Nanobody design against a T9SS type A sorting domain-containing protein

The target is a T9SS type A sorting domain-containing protein from Aquiflexum lacus, possibly a single domain of it.

Target sequence: REITMYRELPPGEILIYPNPGREESNILVQLSGPGKVEIRIFDATGRLVYEEKEKQEGSFVRNLDLRGLSAGMYQVIVNSGNEVMTGRLVKEE

Starting nanobody binder, numbered sequentially along the chain: QVQLVESGGGLVRTGGSLRLSCAASGSGSDILLAKWYRQAPGLQREWIATITIFGLISYASSVEGRFTGSRENEETVYLYLNNLEPEDTAVYYCEVAILDTFKQYWGQGTQVTVSS

In silico complex, binder last:
Amino acid sequence: REITMYRELPPGEILIYPNPGREESNILVQLSGPGKVEIRIFDATGRLVYEEKEKQEGSFVRNLDLRGLSAGMYQVIVNSGNEVMTGRLVKEE
Amino acid sequence: QVQLVESGGGLVRTGGSLRLSCAASGSGSDILLAKWYRQAPGLQREWIATITIFGLISYASSVEGRFTGSRENEETVYLYLNNLEPEDTAVYYCEVAILDTFKQYWGQGTQVTVSS
Repeated sequence: REITMYRELPPGEILIYPNPGREESNILVQLSGPGKVEIRIFDATGRLVYEEKEKQEGSFVRNLDLRGLSAGMYQVIVNSGNEVMTGRLVKEE
Repeated sequence: QVQLVESGGGLVRTGGSLRLSCAASGSGSDILLAKWYRQAPGLQREWIATITIFGLISYASSVEGRFTGSRENEETVYLYLNNLEPEDTAVYYCEVAILDTFKQYWGQGTQVTVSS
């Protein structure tokens, strides 16, 4: 199964799938420990295009709606208070 | 369509134990990640534990040391509640993300009542 490679995601890392995405993508976050989680996504010019403020929680999945975003590269930043994780999302047309 | 069923709640005395179960069924129902929450009347829903397919289990500080999560198989997770206190009285919910789709589902909740 294509998804079985997720069995190897270490703590303190994120996975963005599908990547490139078209209409949807997902962020899987494996935290080293629970924290107050915040998600921000920036476009190639550094403009904030998505923000989510969170409650205290452990590892999680977020489903992203990419409709309305231009094709291109995006920087995903997840901050748990104890760690900052980053990833690159590519949106295709 | 995936369906989740929580079970295992009930009435116990202070100091007692329960085992909660969260089972996914339906096509493509392998669990990627399961989160346990609880909600007492008049309070906000509280995250209490997370179990991932990767074997990592994390707990909120309010329950660490008393509650233990485990993964029974690809479709079922447990939460063992030990040394229960009246303050643990709540409806307990699980939320899962499904491995193949990353879609998330909630169960209906199971009531835990701890008497003095």

All structures and binding effects described here are computed, and none has been measured.

Trial 1. The starting design is the first incumbent, or best design so far. Its Asp100, in CDR3, forms a salt bridge with target Arg1. Would D100R be a gain or a loss for binding? Prediction: A large loss. The variant has no reliable modelled pose. Reversing the charge probably turns attraction to Arg1 into repulsion.

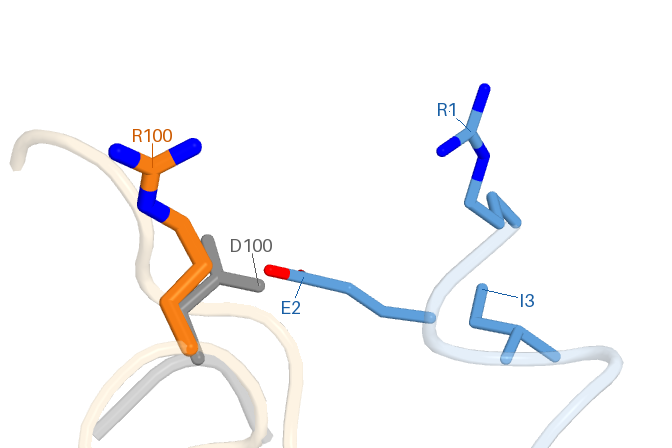
D100R beside target Arg1, Glu2 and Ile3, with the old side chain gray, the new one orange and target residues blue. Here and below, any dashes link polar atoms that lie close in one sampled model; a bond that most other predictions lack is treated as absent in the text.

Trial 2. Binder Thr52, in CDR2, grazes target Gln30 and Ser59, while Asp100 pairs with target Arg1. Would T52D/D100E be a stronger or a weaker candidate? Prediction: Much weaker, it seems. No trustworthy pose emerges. A new charge at the edge of the interface may be costly, or the longer glutamate may fit poorly, but the two effects cannot be separated.

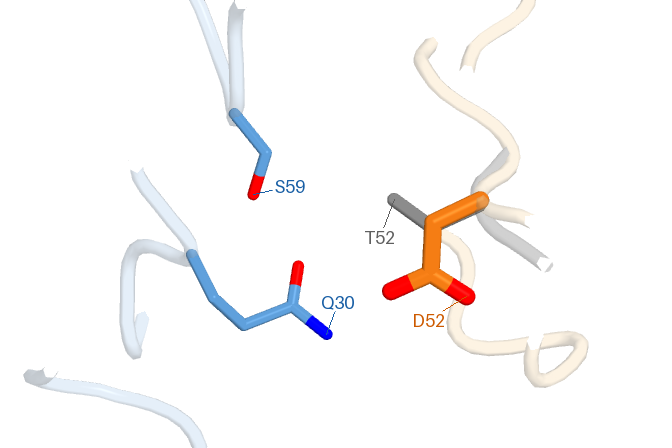
T52D near target Gln30 and Ser59, with the variant laid onto the earlier design's pose.

Trial 3. Binder Leu32, in CDR1, rests against target Leu28. Does the L32K variant bind more tightly than the incumbent? Prediction: No; binding is far weaker. The model cannot place this variant with confidence. Pressing a charged lysine against a leucine likely costs hydration without offering a partner for the charge.

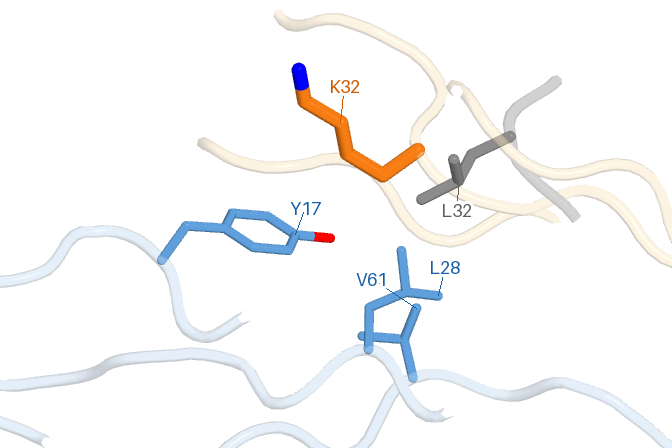
L32K with target Tyr17, Leu28 and Val61.

Trial 4. The incumbent retains the contact between its Leu32 and target Leu28. Would L32Y be a gain or a loss? Prediction: A large loss, again without a dependable pose. Tyrosine offers plenty of nonpolar surface, but it is bulkier and carries a hydroxyl. Taken with the lysine result, this suggests a site suited to a compact, wholly nonpolar side chain.

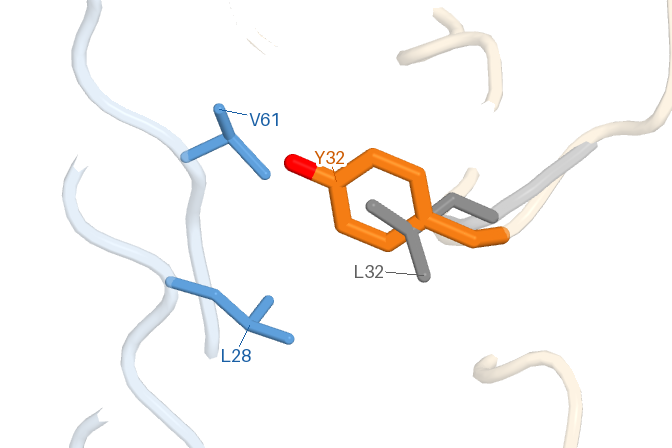
L32Y near target Leu28 and Val61, with the variant superimposed on the earlier design's pose.

Trial 5. Binder Thr52 makes only glancing contact with target Gln30 and Ser59. Would T52S be a stronger or a weaker candidate? Prediction: Neither; it seems about equivalent. Serine keeps the hydroxyl and still brushes Gln30, so threonine's methyl group apparently adds little in this design. The incumbent keeps Thr52.

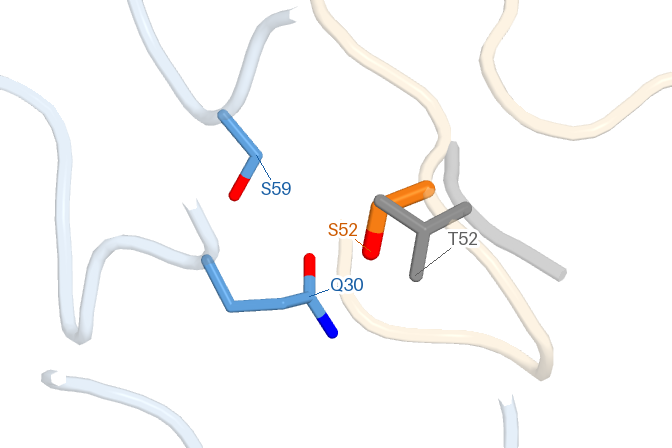
T52S with target Gln30 and Ser59.

Trial 6. Binder Leu99, in CDR3, lies against target Ile3. Does the L99F variant bind more tightly than the incumbent? Prediction: Yes, it binds more tightly. Phe99 leaves Ile3 for target Tyr6, Leu15 and Tyr17, an aromatic and aliphatic patch that plausibly suits a broad ring. Elsewhere, binder Thr52 packs against and hydrogen-bonds to target Gln30, and binder Phe54 reaches target Leu15. Binder Lys35 loses both its salt bridge with target Glu57 and its unfavorable closeness to target Arg62, and binder Trp47 leaves target Gly58. L99F is carried forward.

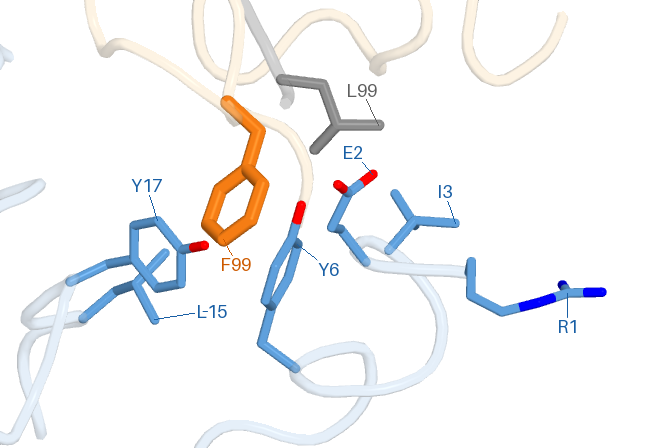
L99F among target Ile3, Tyr6, Leu15 and Tyr17.

Trial 7. Binder Phe102, in CDR3, contacts target Tyr17, Asn26, Leu28 and Val61. Would F102S be a gain or a loss? Prediction: A large loss. The variant finds no convincing pose. Serine removes the ring and brings a hydroxyl to a largely nonpolar surface, and this trial alone cannot say which matters more.

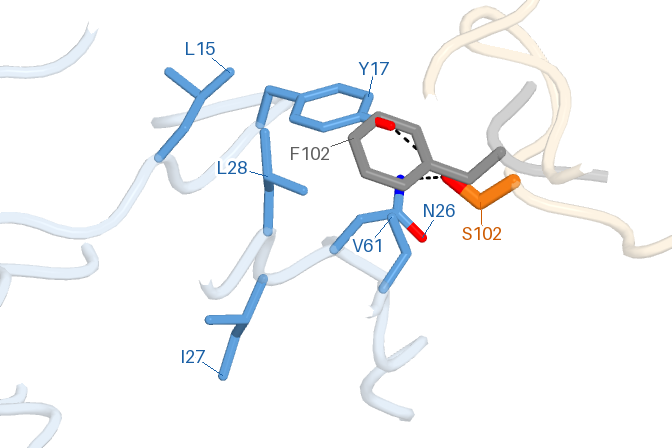
F102S with target Tyr17, Asn26, Leu28 and Val61.

Trial 8. Binder Thr50, in CDR2, sits against target Ser59. Would T50P be a stronger or a weaker candidate? Prediction: Much weaker, it seems, and its placement on the target is uncertain. Proline has no hydrogen-bond donor and restricts the backbone, so it may distort the strand leading into CDR2.

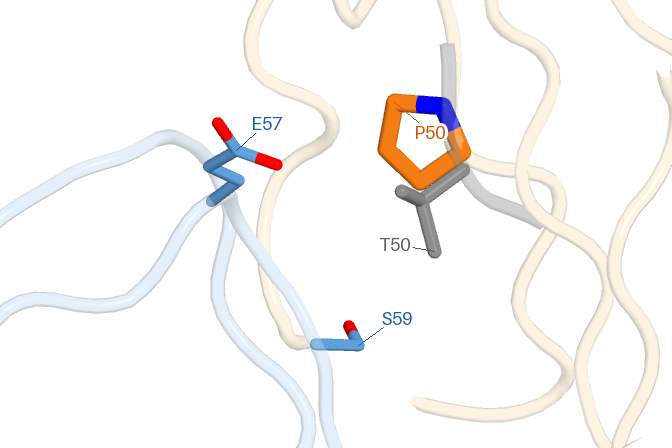
T50P near target Glu57 and Ser59, with the variant laid onto the earlier design's pose.

Trial 9. The incumbent still has Thr50 packed against target Ser59. Does the T50N variant bind more tightly? Prediction: Yes, far more tightly. Asn50 hydrogen-bonds to the backbone of target Glu57 and Ser59, and binder Asp100 gains a hydrogen bond to target Tyr17. The asparagine amide can both donate and accept, and it seems to have the reach to satisfy this exposed stretch of main chain. T50N joins L99F in the incumbent.

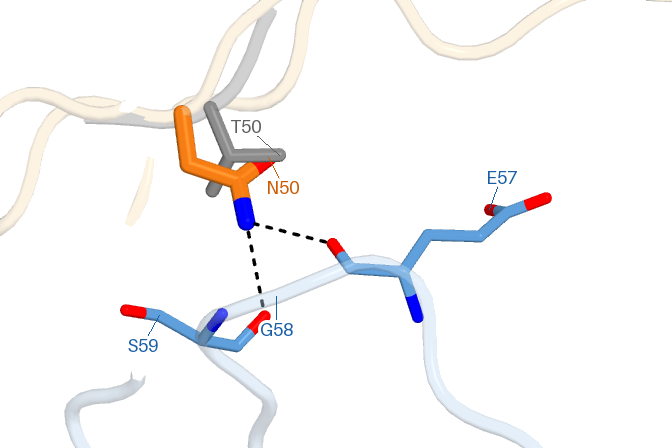
T50N beside target Glu57, Gly58 and Ser59.

Trial 10. Binder Phe102 now covers target Tyr17, Asn26, Ile27, Leu28 and Val61. Would F102E be a gain or a loss? Prediction: A large loss. The pose shifts, leaving Glu102 against target Asn63 and the like-charged Glu24, and the bond from binder Asp100 to target Tyr17 disappears. A carboxylate is probably ill suited to the nonpolar patch, and repulsion from Glu24 may add to the cost.

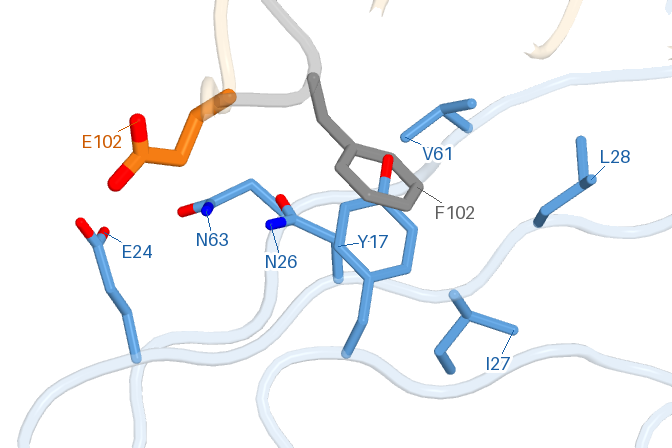
F102E with target Tyr17, Glu24, Asn26, Leu28, Val61 and Asn63.

Trial 11. Binder Leu33, in CDR1, contacts target Leu28, Ser59, Phe60 and Val61, while binder Ile53, in CDR2, touches target Tyr6. Would L33Y/I53V be a stronger or a weaker candidate? Prediction: Much weaker, it seems. No credible pose is found. Tyrosine may crowd a snug site and valine may lose some contact with Tyr6, but neither mutation is tested alone.

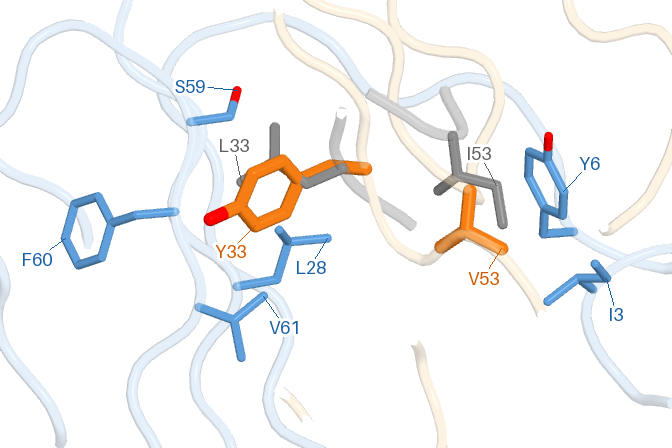
L33Y/I53V with target Tyr6, Leu28, Ser59, Phe60 and Val61.

Trial 12. In CDR3, binder Thr101 skims target Asn26, and Phe102 lies on the patch around target Leu28. Does the T101Q/F102K variant bind more tightly than the incumbent? Prediction: No; binding is far weaker. Gln101 has no lasting contact, and Lys102 leaves the patch to form a salt bridge with target Glu24. Binder Leu32 gains target Tyr17, but binder Ile53 loses target Tyr6 and binder Asp100 loses its bond to Tyr17. The salt bridge apparently cannot repay the lost packing, though either mutation could contribute to the decline.

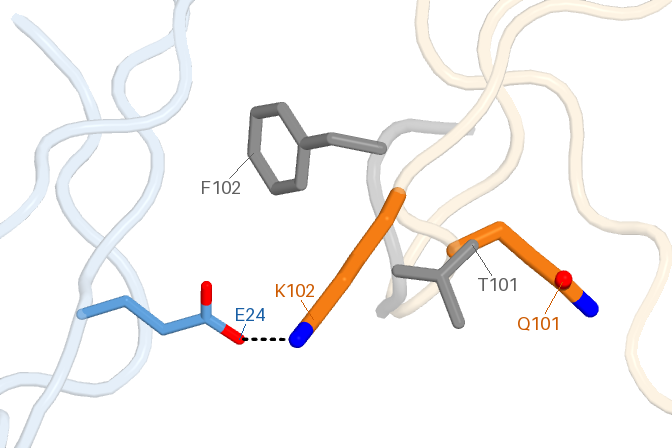
T101Q/F102K near target Glu24, with the old binder laid onto the new pose.

Trial 13. Binder Phe54, in CDR2, nestles among target Tyr6, Leu9, Leu15, Leu28 and Gln30. Would F54S be a gain or a loss? Prediction: A loss. Ser54 hydrogen-bonds to Gln30 but gives up the ring's packing. Binder Phe102 also loses target Leu28, and binder Asp100 its bond to target Tyr17. The new polar contact seems a poor trade for filling this hydrophobic site.

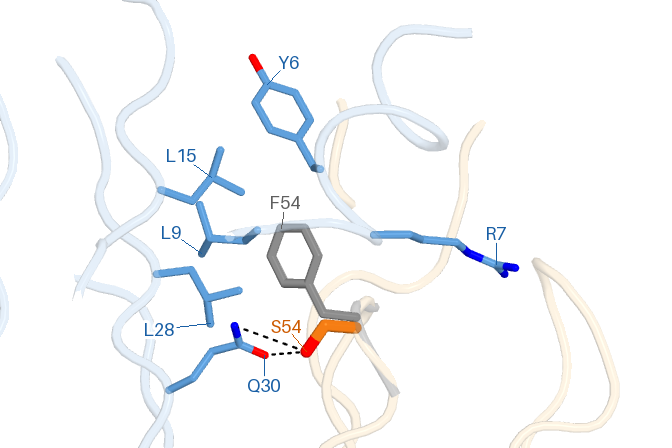
F54S among target Tyr6, Leu9, Leu15, Leu28 and Gln30.

Trial 14. Binder Phe54 still occupies the site lined by target Tyr6, Leu9, Leu15, Leu28 and Gln30. Would F54M be a stronger or a weaker candidate? Prediction: Weaker, it seems. Methionine keeps these contacts except for Leu15. Hydrophobicity alone thus appears insufficient, and a rigid, flat ring probably fills the space better than a flexible chain.

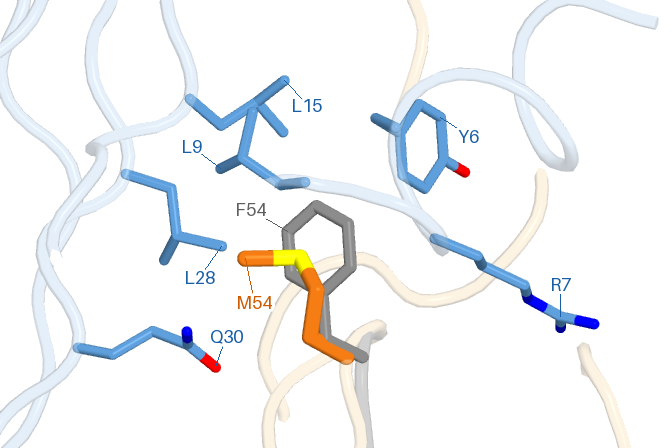
F54M among target Tyr6, Leu9, Leu15, Leu28 and Gln30.

Trial 15. Binder Leu56, in CDR2, touches target Gln30 and Leu31, and binder Phe102 spans target Tyr17, Asn26, Ile27, Leu28 and Val61. Does the L56Y/F102A variant bind more tightly than the incumbent? Prediction: Yes, it binds more tightly. Tyr56 keeps leucine's contacts and extends to target Ser32, while Ala102 touches only Asn26. Binder Leu32 picks up Tyr17 and Val61, and binder Thr52 picks up Leu28, although binder Ala97 loses Val61 and Asp100 loses its bond to Tyr17. Neighbors seem to cover the surface the ring vacates, so the earlier substitutions at 102 may have suffered from polarity or charge more than from losing the ring. Neither mutation can be credited alone, and both are carried forward.

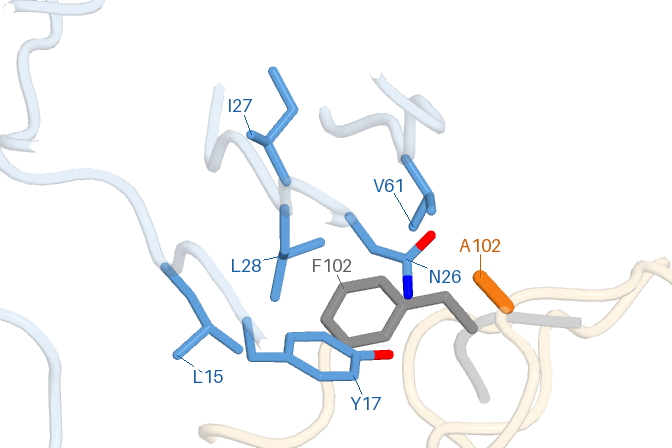
F102A with target Tyr17, Asn26, Ile27, Leu28 and Val61.

Trial 16. Binder Ile57, in CDR2, has no persistent contact with the target. Would I57T be a gain or a loss? Prediction: Neither one. Thr57 also stays clear of the target, which probably explains the indifference, although binder Tyr56 loses its contact with target Ser32. The incumbent keeps Ile57.

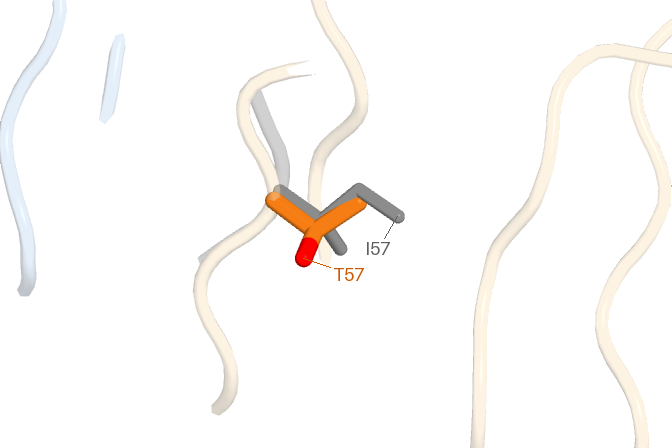
I57T, with no target residue close enough to be drawn.

The best design overall is the trial 15 variant, carrying T50N/L56Y/L99F/F102A. It has a confidently modelled interface and is predicted to bind far better than the starting design.

Final sequence: QVQLVESGGGLVRTGGSLRLSCAASGSGSDILLAKWYRQAPGLQREWIANITIFGYISYASSVEGRFTGSRENEETVYLYLNNLEPEDTAVYYCEVAIFDTAKQYWGQGTQVTVSS

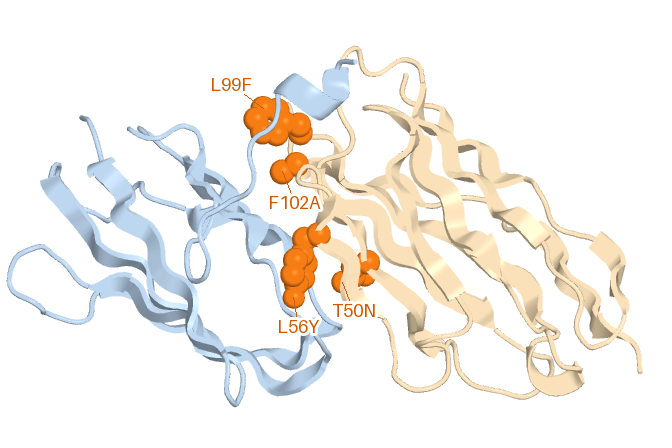
The whole final complex, with the target pale blue, the binder pale orange and the side chains that differ from the start shown as orange spheres.

The predictions favor a binder that covers the target's largely nonpolar surface around Tyr6, Leu15, Tyr17, Leu28 and Val61. That means phenylalanine at binder position 54, reaching toward target Leu9 and Leu15, and at position 99, which in the final model packs against target Tyr17 and bonds to it through the backbone. Leucine suits binder position 32, and Leu33 remains against target Ser59, Phe60 and Val61. Tyr56 and Ala102 are favored as a pair.

Among polar contacts, the predictions most strongly favor binder Asn50, bonded to the backbone of target Glu57 and Ser59. A small hydroxyl side chain suits binder position 52, beside target Gln30. Asp100 is favored over arginine in the starting design, though it has no steady target contact in the final model. Position 57 accepts isoleucine or threonine.

The predictions argue against lysine or tyrosine at binder position 32, proline at 50, serine or methionine at 54, and serine or glutamate at 102. T52D/D100E, L33Y/I53V and T101Q/F102K are disfavored as pairs. On this target, the modelled variants that trade hydrophobic packing at 54 or 102 for a hydrogen bond or salt bridge come out behind.